Recognition of a MobA/VirD2-like nuclease domain by a nanobody

A tryptophan, set in a helix near several leucines and an isoleucine, was the most distinctive residue of the site on this target, a MobA/VirD2-like nuclease domain-containing protein from Enterobacterales. Its helix also carried acidic and basic side chains, and a short strand and a loop completed the surface. The binder was a nanobody. All structures and binding outcomes described here came from computation, and none from measurement.

Target sequence: MKGMQKIKRGKSFAGVAQYALKPGAHHKCDPVVIGGNMLGDSALELVAEFDRSKQLRPDVQKPIWHNSLRLPQGESLTNEQWKRIADDYMKRMGFGDTHLRCYVLHDDQAGQHIHIIVVV

Starting nanobody: QVQLVESGGGLVQAGGTLKLSCAASGSISGLYSMAWYRQAPGKQRELVASIIYNGRTDYADSVKGRFTISKDNAENTLYLRMNSLKPEDTAVYYCKALEIIGSEILAYWGQGTQVTVSS

Here is the predicted structure of the unmutated complex.
Amino acid sequence: MKGMQKIKRGKSFAGVAQYALKPGAHHKCDPVVIGGNMLGDSALELVAEFDRSKQLRPDVQKPIWHNSLRLPQGESLTNEQWKRIADDYMKRMGFGDTHLRCYVLHDDQAGQHIHIIVVV
Amino acid sequence: QVQLVESGGGLVQAGGTLKLSCAASGSISGLYSMAWYRQAPGKQRELVASIIYNGRTDYADSVKGRFTISKDNAENTLYLRMNSLKPEDTAVYYCKALEIIGSEILAYWGQGTQVTVSS
Repeated sequence: MKGMQKIKRGKSFAGVAQYALKPGAHHKCDPVVIGGNMLGDSALELVAEFDRSKQLRPDVQKPIWHNSLRLPQGESLTNEQWKRIADDYMKRMGFGDTHLRCYVLHDDQAGQHIHIIVVV
Repeated sequence: QVQLVESGGGLVQAGGTLKLSCAASGSISGLYSMAWYRQAPGKQRELVASIIYNGRTDYADSVKGRFTISKDNAENTLYLRMNSLKPEDTAVYYCKALEIIGSEILAYWGQGTQVTVSS
């Protein structure tokens, strides 16, 4: 299997955001929000932003879609390259401009990957 | 699953011009991006120029205005036209392609072609 797409339905936004932004044990860098259409750059800020978005229709469930894109070990991309890839991936998956999303880059000893978190 | 073979390197005097080619074993129209990297002896491999699926190009500052990246989807070939060459451009030049399949980004590299610029 060349890659694994992780789609997490039924998970809370807070849980997914905290998971994606959890600091790693290794030093290359902490996870960082590099793109999307949300303003926050911490789990706390992103959750607050998500909660505000629910105020318009609090009775409507907003499922969370979560996927990761992984680069092979030994390869690297810049934040701008990653942001473009994530933006293009959102288009390919059929998400509109109004779906809230954030992109969290992980850069550790196993290599680089990006988490794409979308409020459906 | 895409094989890349570079050609067109060689020895050229400073101020000269070379055109590198990178022939792909299959269609390049489905690739996310293609790029040229270079590595001088004792240095890390660095990005020179890239082109993505929608035609957008990016260049390293050291080559802007001198180098032009392009591709021909019908011939499955990536090009680098290098004008106003300087001795500091001396390096092995590598072709790279990225393909996005599901949640995996695949990278393909060529074997490289030597460019030597004499003063």

Residues are numbered sequentially along each chain, without an antibody numbering scheme. In the starting model, the nanobody's CDR1 and CDR2 loops faced the target helix around R84, I85 and D88, while CDR3 ran along the target strand at R70 and reached W82. Each mutant carried one substitution in the nanobody and was compared with the incumbent, the best design up to that point.

1. E104D, in CDR3, was predicted to leave the stability of the complex essentially unchanged. The glutamate had only grazed target R70, and the shorter aspartate grazed R70 and K2. Both kept a negative charge near basic residues without forming a salt bridge, so length probably mattered little. The starting design remained the incumbent.

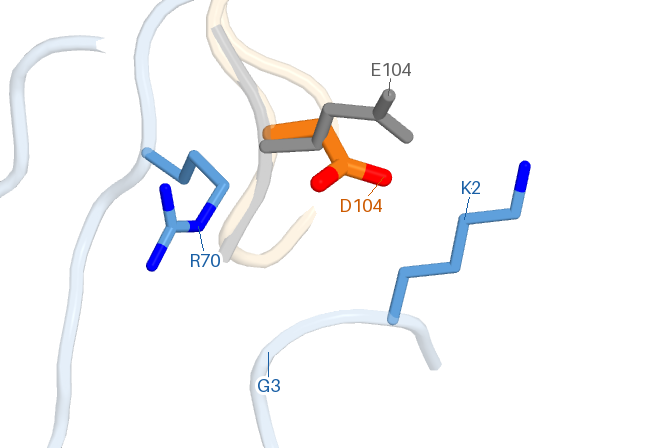
E104D beside target K2, G3 and R70, with the old side chain gray, the new one orange and target residues blue. Throughout, dashed lines are the polar contacts of just the one model drawn; the text follows the consensus of the predictions, so the two can differ.

2. Predicted affinity following I105L, also in CDR3, turned out about the same. Like isoleucine, leucine nestled against target L69, L71, W82 and I85 and kept the main-chain hydrogen bond with R70. This hydrophobic pocket apparently accepted either branching pattern. Isoleucine was retained.

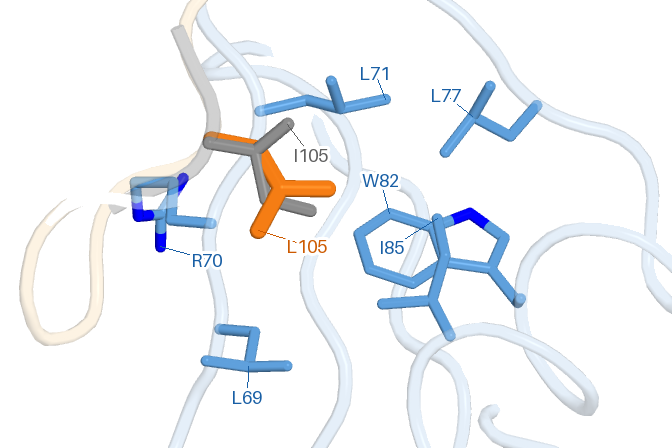
I105L among target L69, R70, L71, W82 and I85.

3. The CDR3 mutant L98G behaved in the models as a severely compromised binder. The leucine had made no consistent contact with the target, and the mutant could not be placed reliably, so contacts did not explain the loss. Glycine may have loosened the loop or removed internal support for its shape. The substitution was discarded.

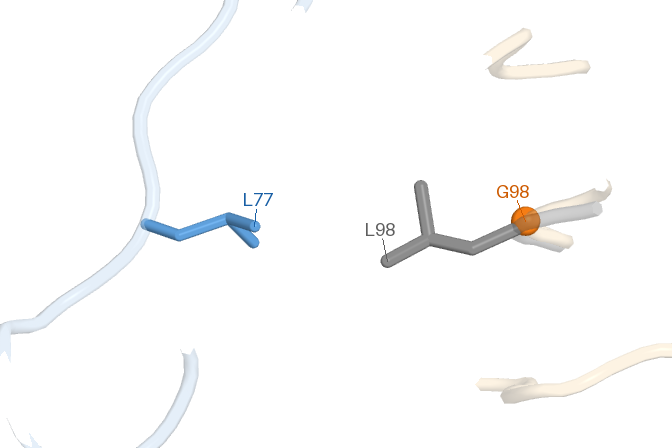
L98G near target L77, with the mutant laid onto the earlier design's pose.

4. When I52Y was introduced into CDR2, predicted affinity rose. Isoleucine had made no lasting contact, whereas tyrosine lay against target R84 and hydrogen-bonded to it. A tyrosine suits an exposed arginine, offering a flat face to the long side chain and a hydroxyl for polar contact, and this added reach probably accounted for the gain. The mutant became the incumbent.

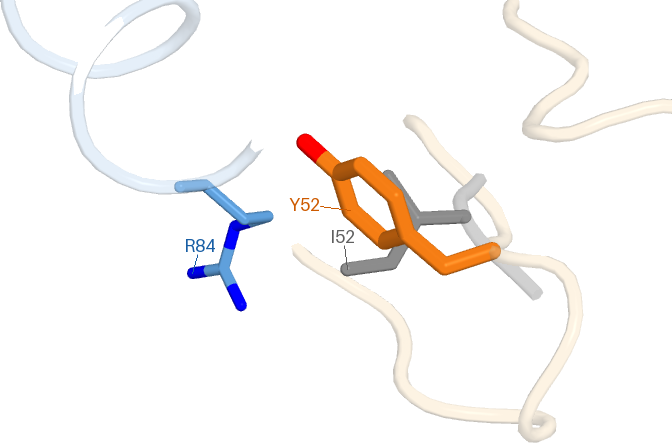
I52Y beside target R84.

5. The affinity of the CDR3 mutant S103Y was estimated to be close to the incumbent's. Tyrosine preserved serine's main-chain hydrogen bond with target R70 and added contact with M4 and N67, while nanobody I105 lost its packing against R70. The extra surface brought no net benefit, and serine stayed.

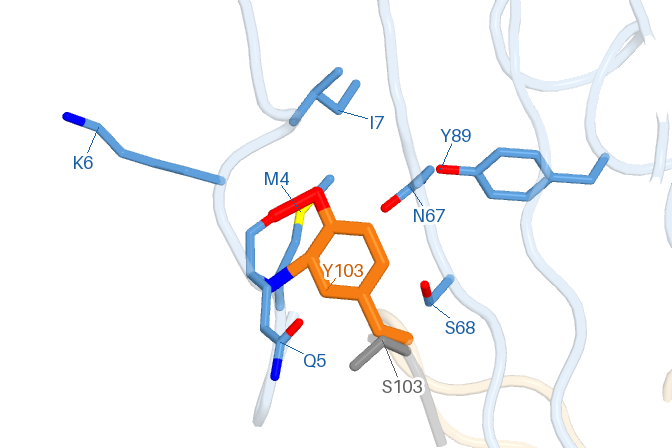
S103Y with target M4, Q5, K6, N67 and S68.

6. A107V, in CDR3, was predicted to stabilize the complex. Alanine had rested against target E75 alone, and valine reached P72 as well. Nanobody K96 lost its salt bridge with E75, but covering the nonpolar proline ring seems to have outweighed that cost. The incumbent now carried I52Y+A107V.

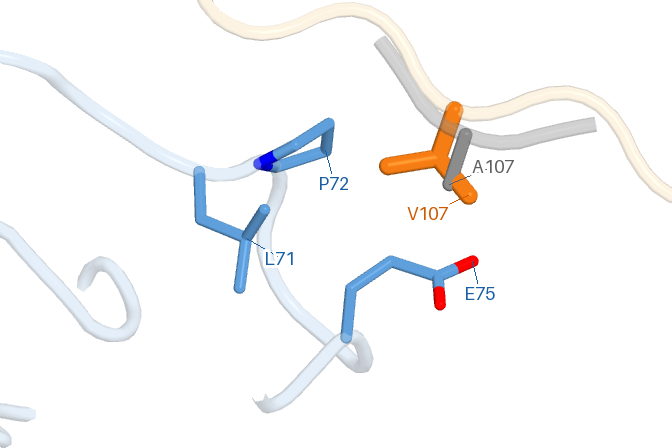
A107V against target L71, P72 and E75.

7. Computed affinity following S103M was practically unchanged. In the current incumbent, the serine hydrogen-bonded to target N67 and the backbone of S68, besides its main-chain bond with R70. Methionine kept only the last of these, which suggested that the serine's other bonds contributed little. The mutant was not adopted.

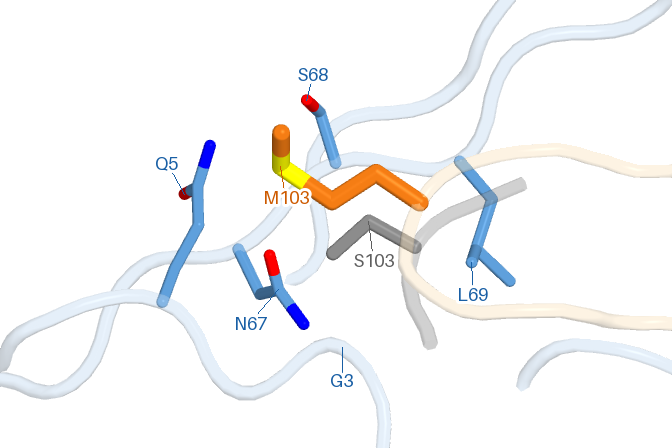
S103M near target Q5, N67, S68 and L69.

8. The CDR1 mutant S33L was modelled as an improved binder. Serine had not engaged the target consistently, but leucine met I85, a good match of aliphatic side chains. The neighbors adjusted too: nanobody Y32 gained contact with target Y89 and R92, and the backbone of nanobody G30 bonded to R92. Hydrogen bonds from nanobody Y32, Y52 and S103 to target D88, R84 and R70, respectively, were lost. Broader coverage of the helix plausibly repaid them, and I52Y+A107V+S33L became the incumbent.

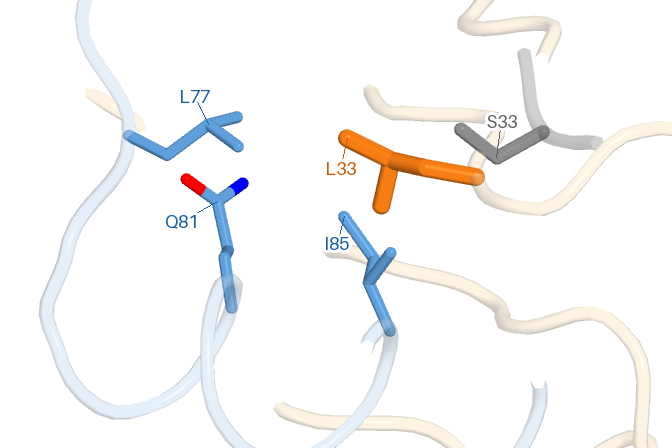
S33L facing target L77, Q81 and I85.

9. When S50G was placed in CDR2, predicted affinity held. Serine had hydrogen-bonded to target Q81, and glycine had no regular contact. Such a bond may yield little when water can satisfy the same groups. The incumbent stood.

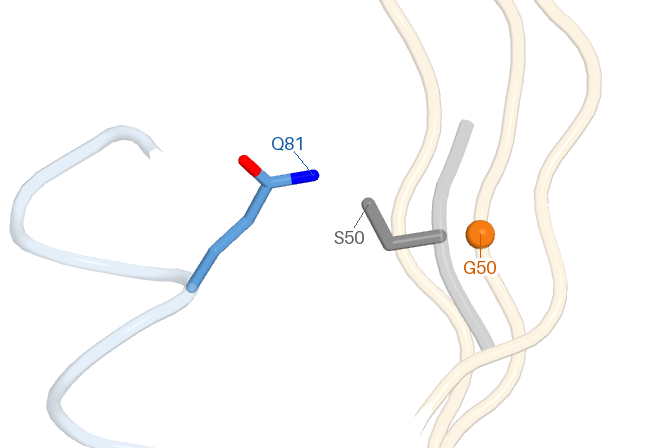
S50G beside target Q81.

10. The CDR2 mutant Y53T had an estimated affinity near that of the incumbent. Tyrosine had leaned on target D88 and R92, with its backbone bonded to D88. Threonine hydrogen-bonded to both residues, while nanobody N54 lost its packing against D88. This charged patch appeared to accept polar bonding in exchange for aromatic contact. Tyrosine was kept.

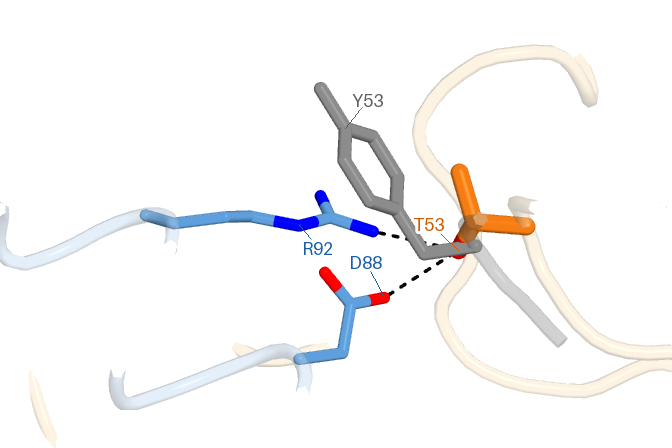
Y53T with target D88 and R92.

11. G30W, in CDR1, left the computed stability of the complex much as it was. Both residues bonded to target R92 through the backbone, and the large indole found no partner of its own. A main-chain interaction can be indifferent to the side chain, as this one seemed to be. Glycine remained.

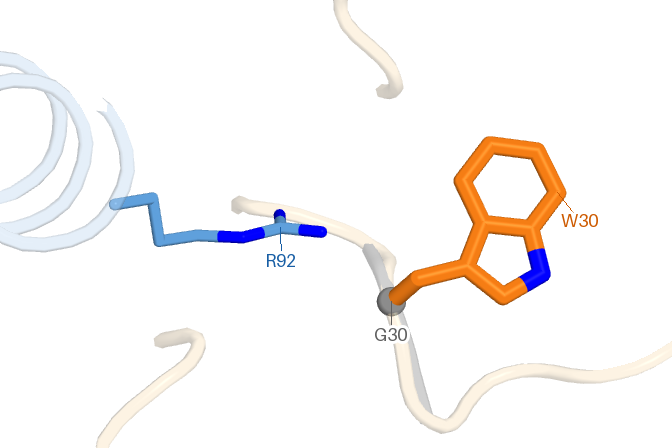
G30W near target R92.

12. Predicted affinity following I105A turned out comparable to the incumbent's. Isoleucine had contacted target L69, R70, L71 and W82, whereas alanine packed only against L71, and nanobody V107 lost contact with P72. However, nanobody A105 and S103 both gained main-chain hydrogen bonds with R70. Closer backbone pairing may have compensated for the emptier pocket. The substitution was not carried forward.

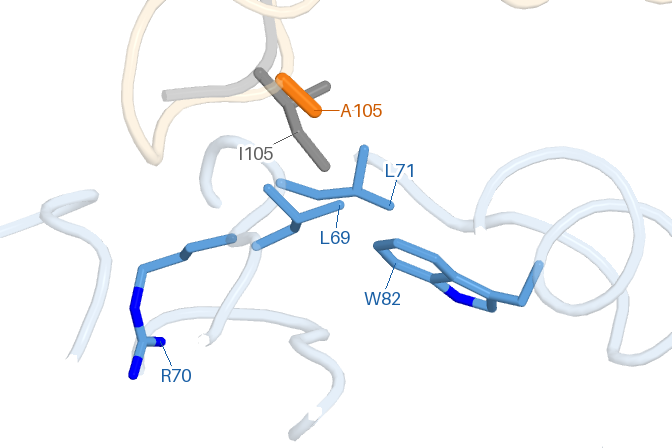
I105A among target L69, R70, L71 and W82.

13. Mutant S103W was modelled as a binder equivalent to the incumbent. Serine's hydrogen bond to target N67 gave way to contact between tryptophan and target Q5. As with tyrosine and methionine, the position seemed to have room for bulk but no particular use for it. Serine again stayed.

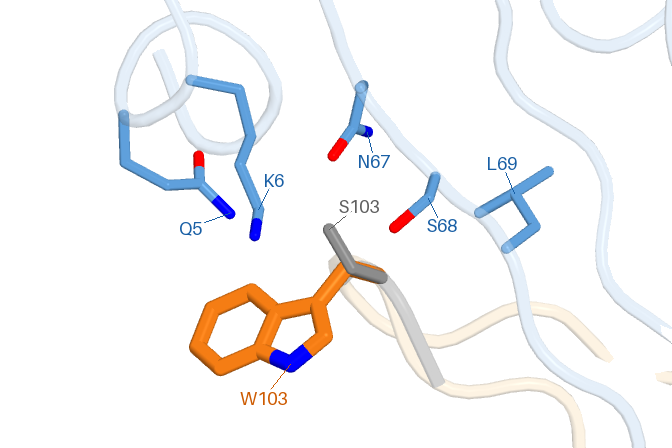
S103W with target Q5, K6, N67 and S68.

14. With V107S in the nanobody, expected affinity held. Serine still touched target P72 and replaced valine's packing against E75 with a hydrogen bond. Nanobody K96 traded a bond to the backbone of target S76 for the E75 salt bridge, and nanobody S103 regained its main-chain bond with R70, while nanobody L98 lost contact with target I85. Valine and serine both reached P72, as alanine had not, so that contact may have mattered more than polarity. Valine was retained.

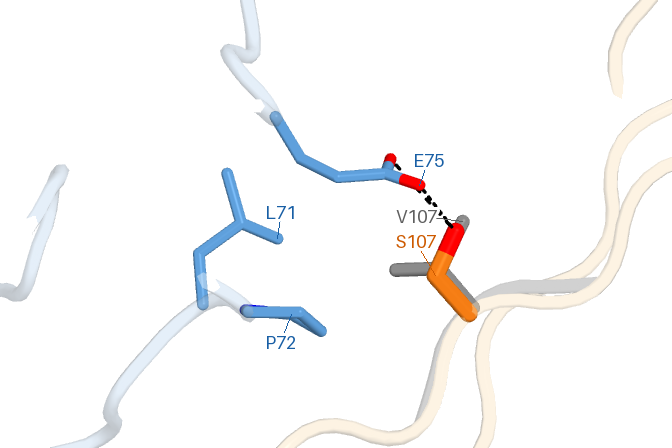
V107S against target L71, P72 and E75.

15. The affinity of the CDR2 mutant D58K was estimated to be far below the incumbent's. Aspartate had formed a salt bridge with target R84, despite the like charge of E80 nearby. Lysine engaged neither. Nanobody Y32 shifted from target Y89 and R92 to the backbone of R84 and I85, nanobody I100 gained contact with I85, and the bond from nanobody G30 to R92 vanished. Replacing the arginine's counter-charge with a positive group probably unsettled the fit along the helix. The mutant was discarded.

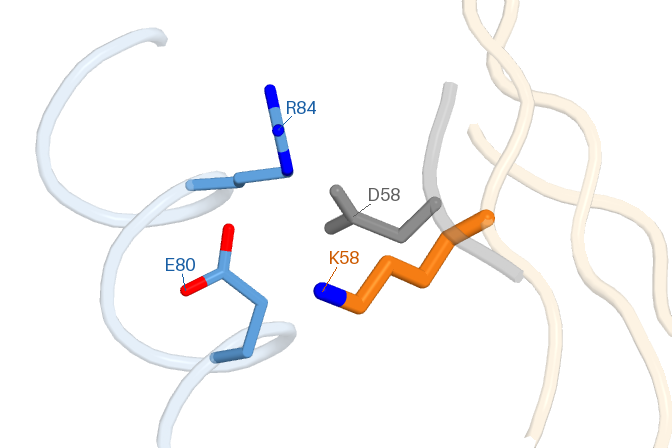
D58K facing target E80 and R84.

16. R56T, in CDR2, made no appreciable difference to the predicted stability of the complex. The arginine had lain against target R84, close to its positive charge, whereas threonine only brushed it. Relief of repulsion and loss of contact may have cancelled. The incumbent was unchanged.

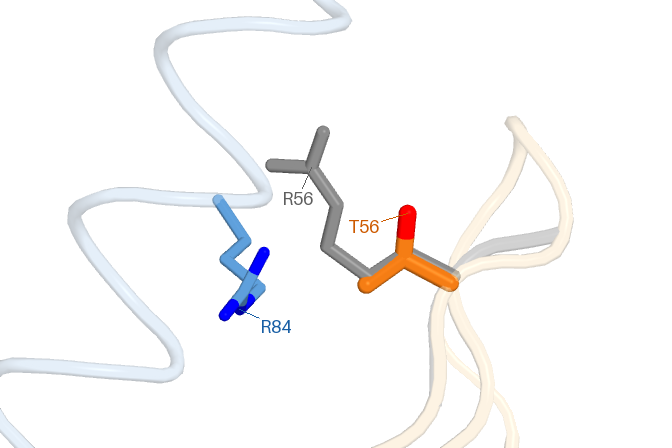
R56T beside target R84.

17. Computed affinity following I105Q turned out much lower. Where isoleucine had fitted against target L69, R70, L71 and W82, glutamine merely skimmed L69, R70, L71 and P72. Nanobody G30 and Y32 lost their hold on target R92, and Y32 also left Y89. New contacts from nanobody Y32, L33 and L47 to target D88, Q81 and T78, respectively, did not compensate. Since leucine and even alanine had been tolerated, the likely cause was the cost of burying a polar amide in a hydrophobic pocket. Isoleucine was kept.

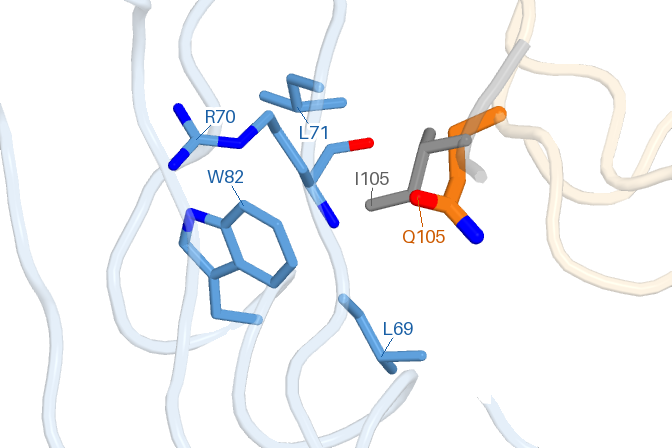
I105Q among target L69, R70, L71 and W82.

The best design overall was S33L+I52Y+A107V. It had a confidently modelled interface and was predicted to bind far better than the starting nanobody.

Final nanobody: QVQLVESGGGLVQAGGTLKLSCAASGSISGLYLMAWYRQAPGKQRELVASIYYNGRTDYADSVKGRFTISKDNAENTLYLRMNSLKPEDTAVYYCKALEIIGSEILVYWGQGTQVTVSS

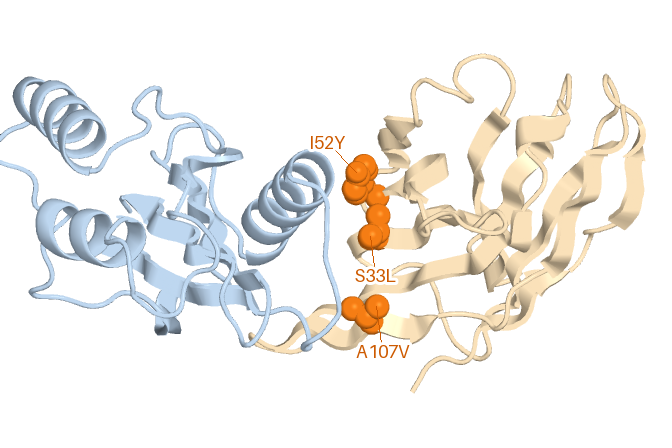
The whole final complex, with the target pale blue, the nanobody pale orange and the side chains that differ from the start shown as orange spheres.

For this target, the predictions favored nonpolar coverage of the helix and neighboring pocket, together with a well-placed negative charge. On the nanobody, that meant leucine at 33 against target I85, tyrosine at 52 across Q81, R84 and I85, and aspartate at 58 opposite R84. Position 105 called for an aliphatic side chain facing target L69, L71 and W82, and position 107 for one that reached P72, such as valine or serine. Leucine at 98, which met target L77 and I85 in the final model, was also worth preserving. Nanobody positions 30, 50, 53, 56, 103 and 104 tolerated the substitutions tried but gained nothing from them. The models argued most strongly against glycine at 98, a positive charge at 58 and a polar amide at 105.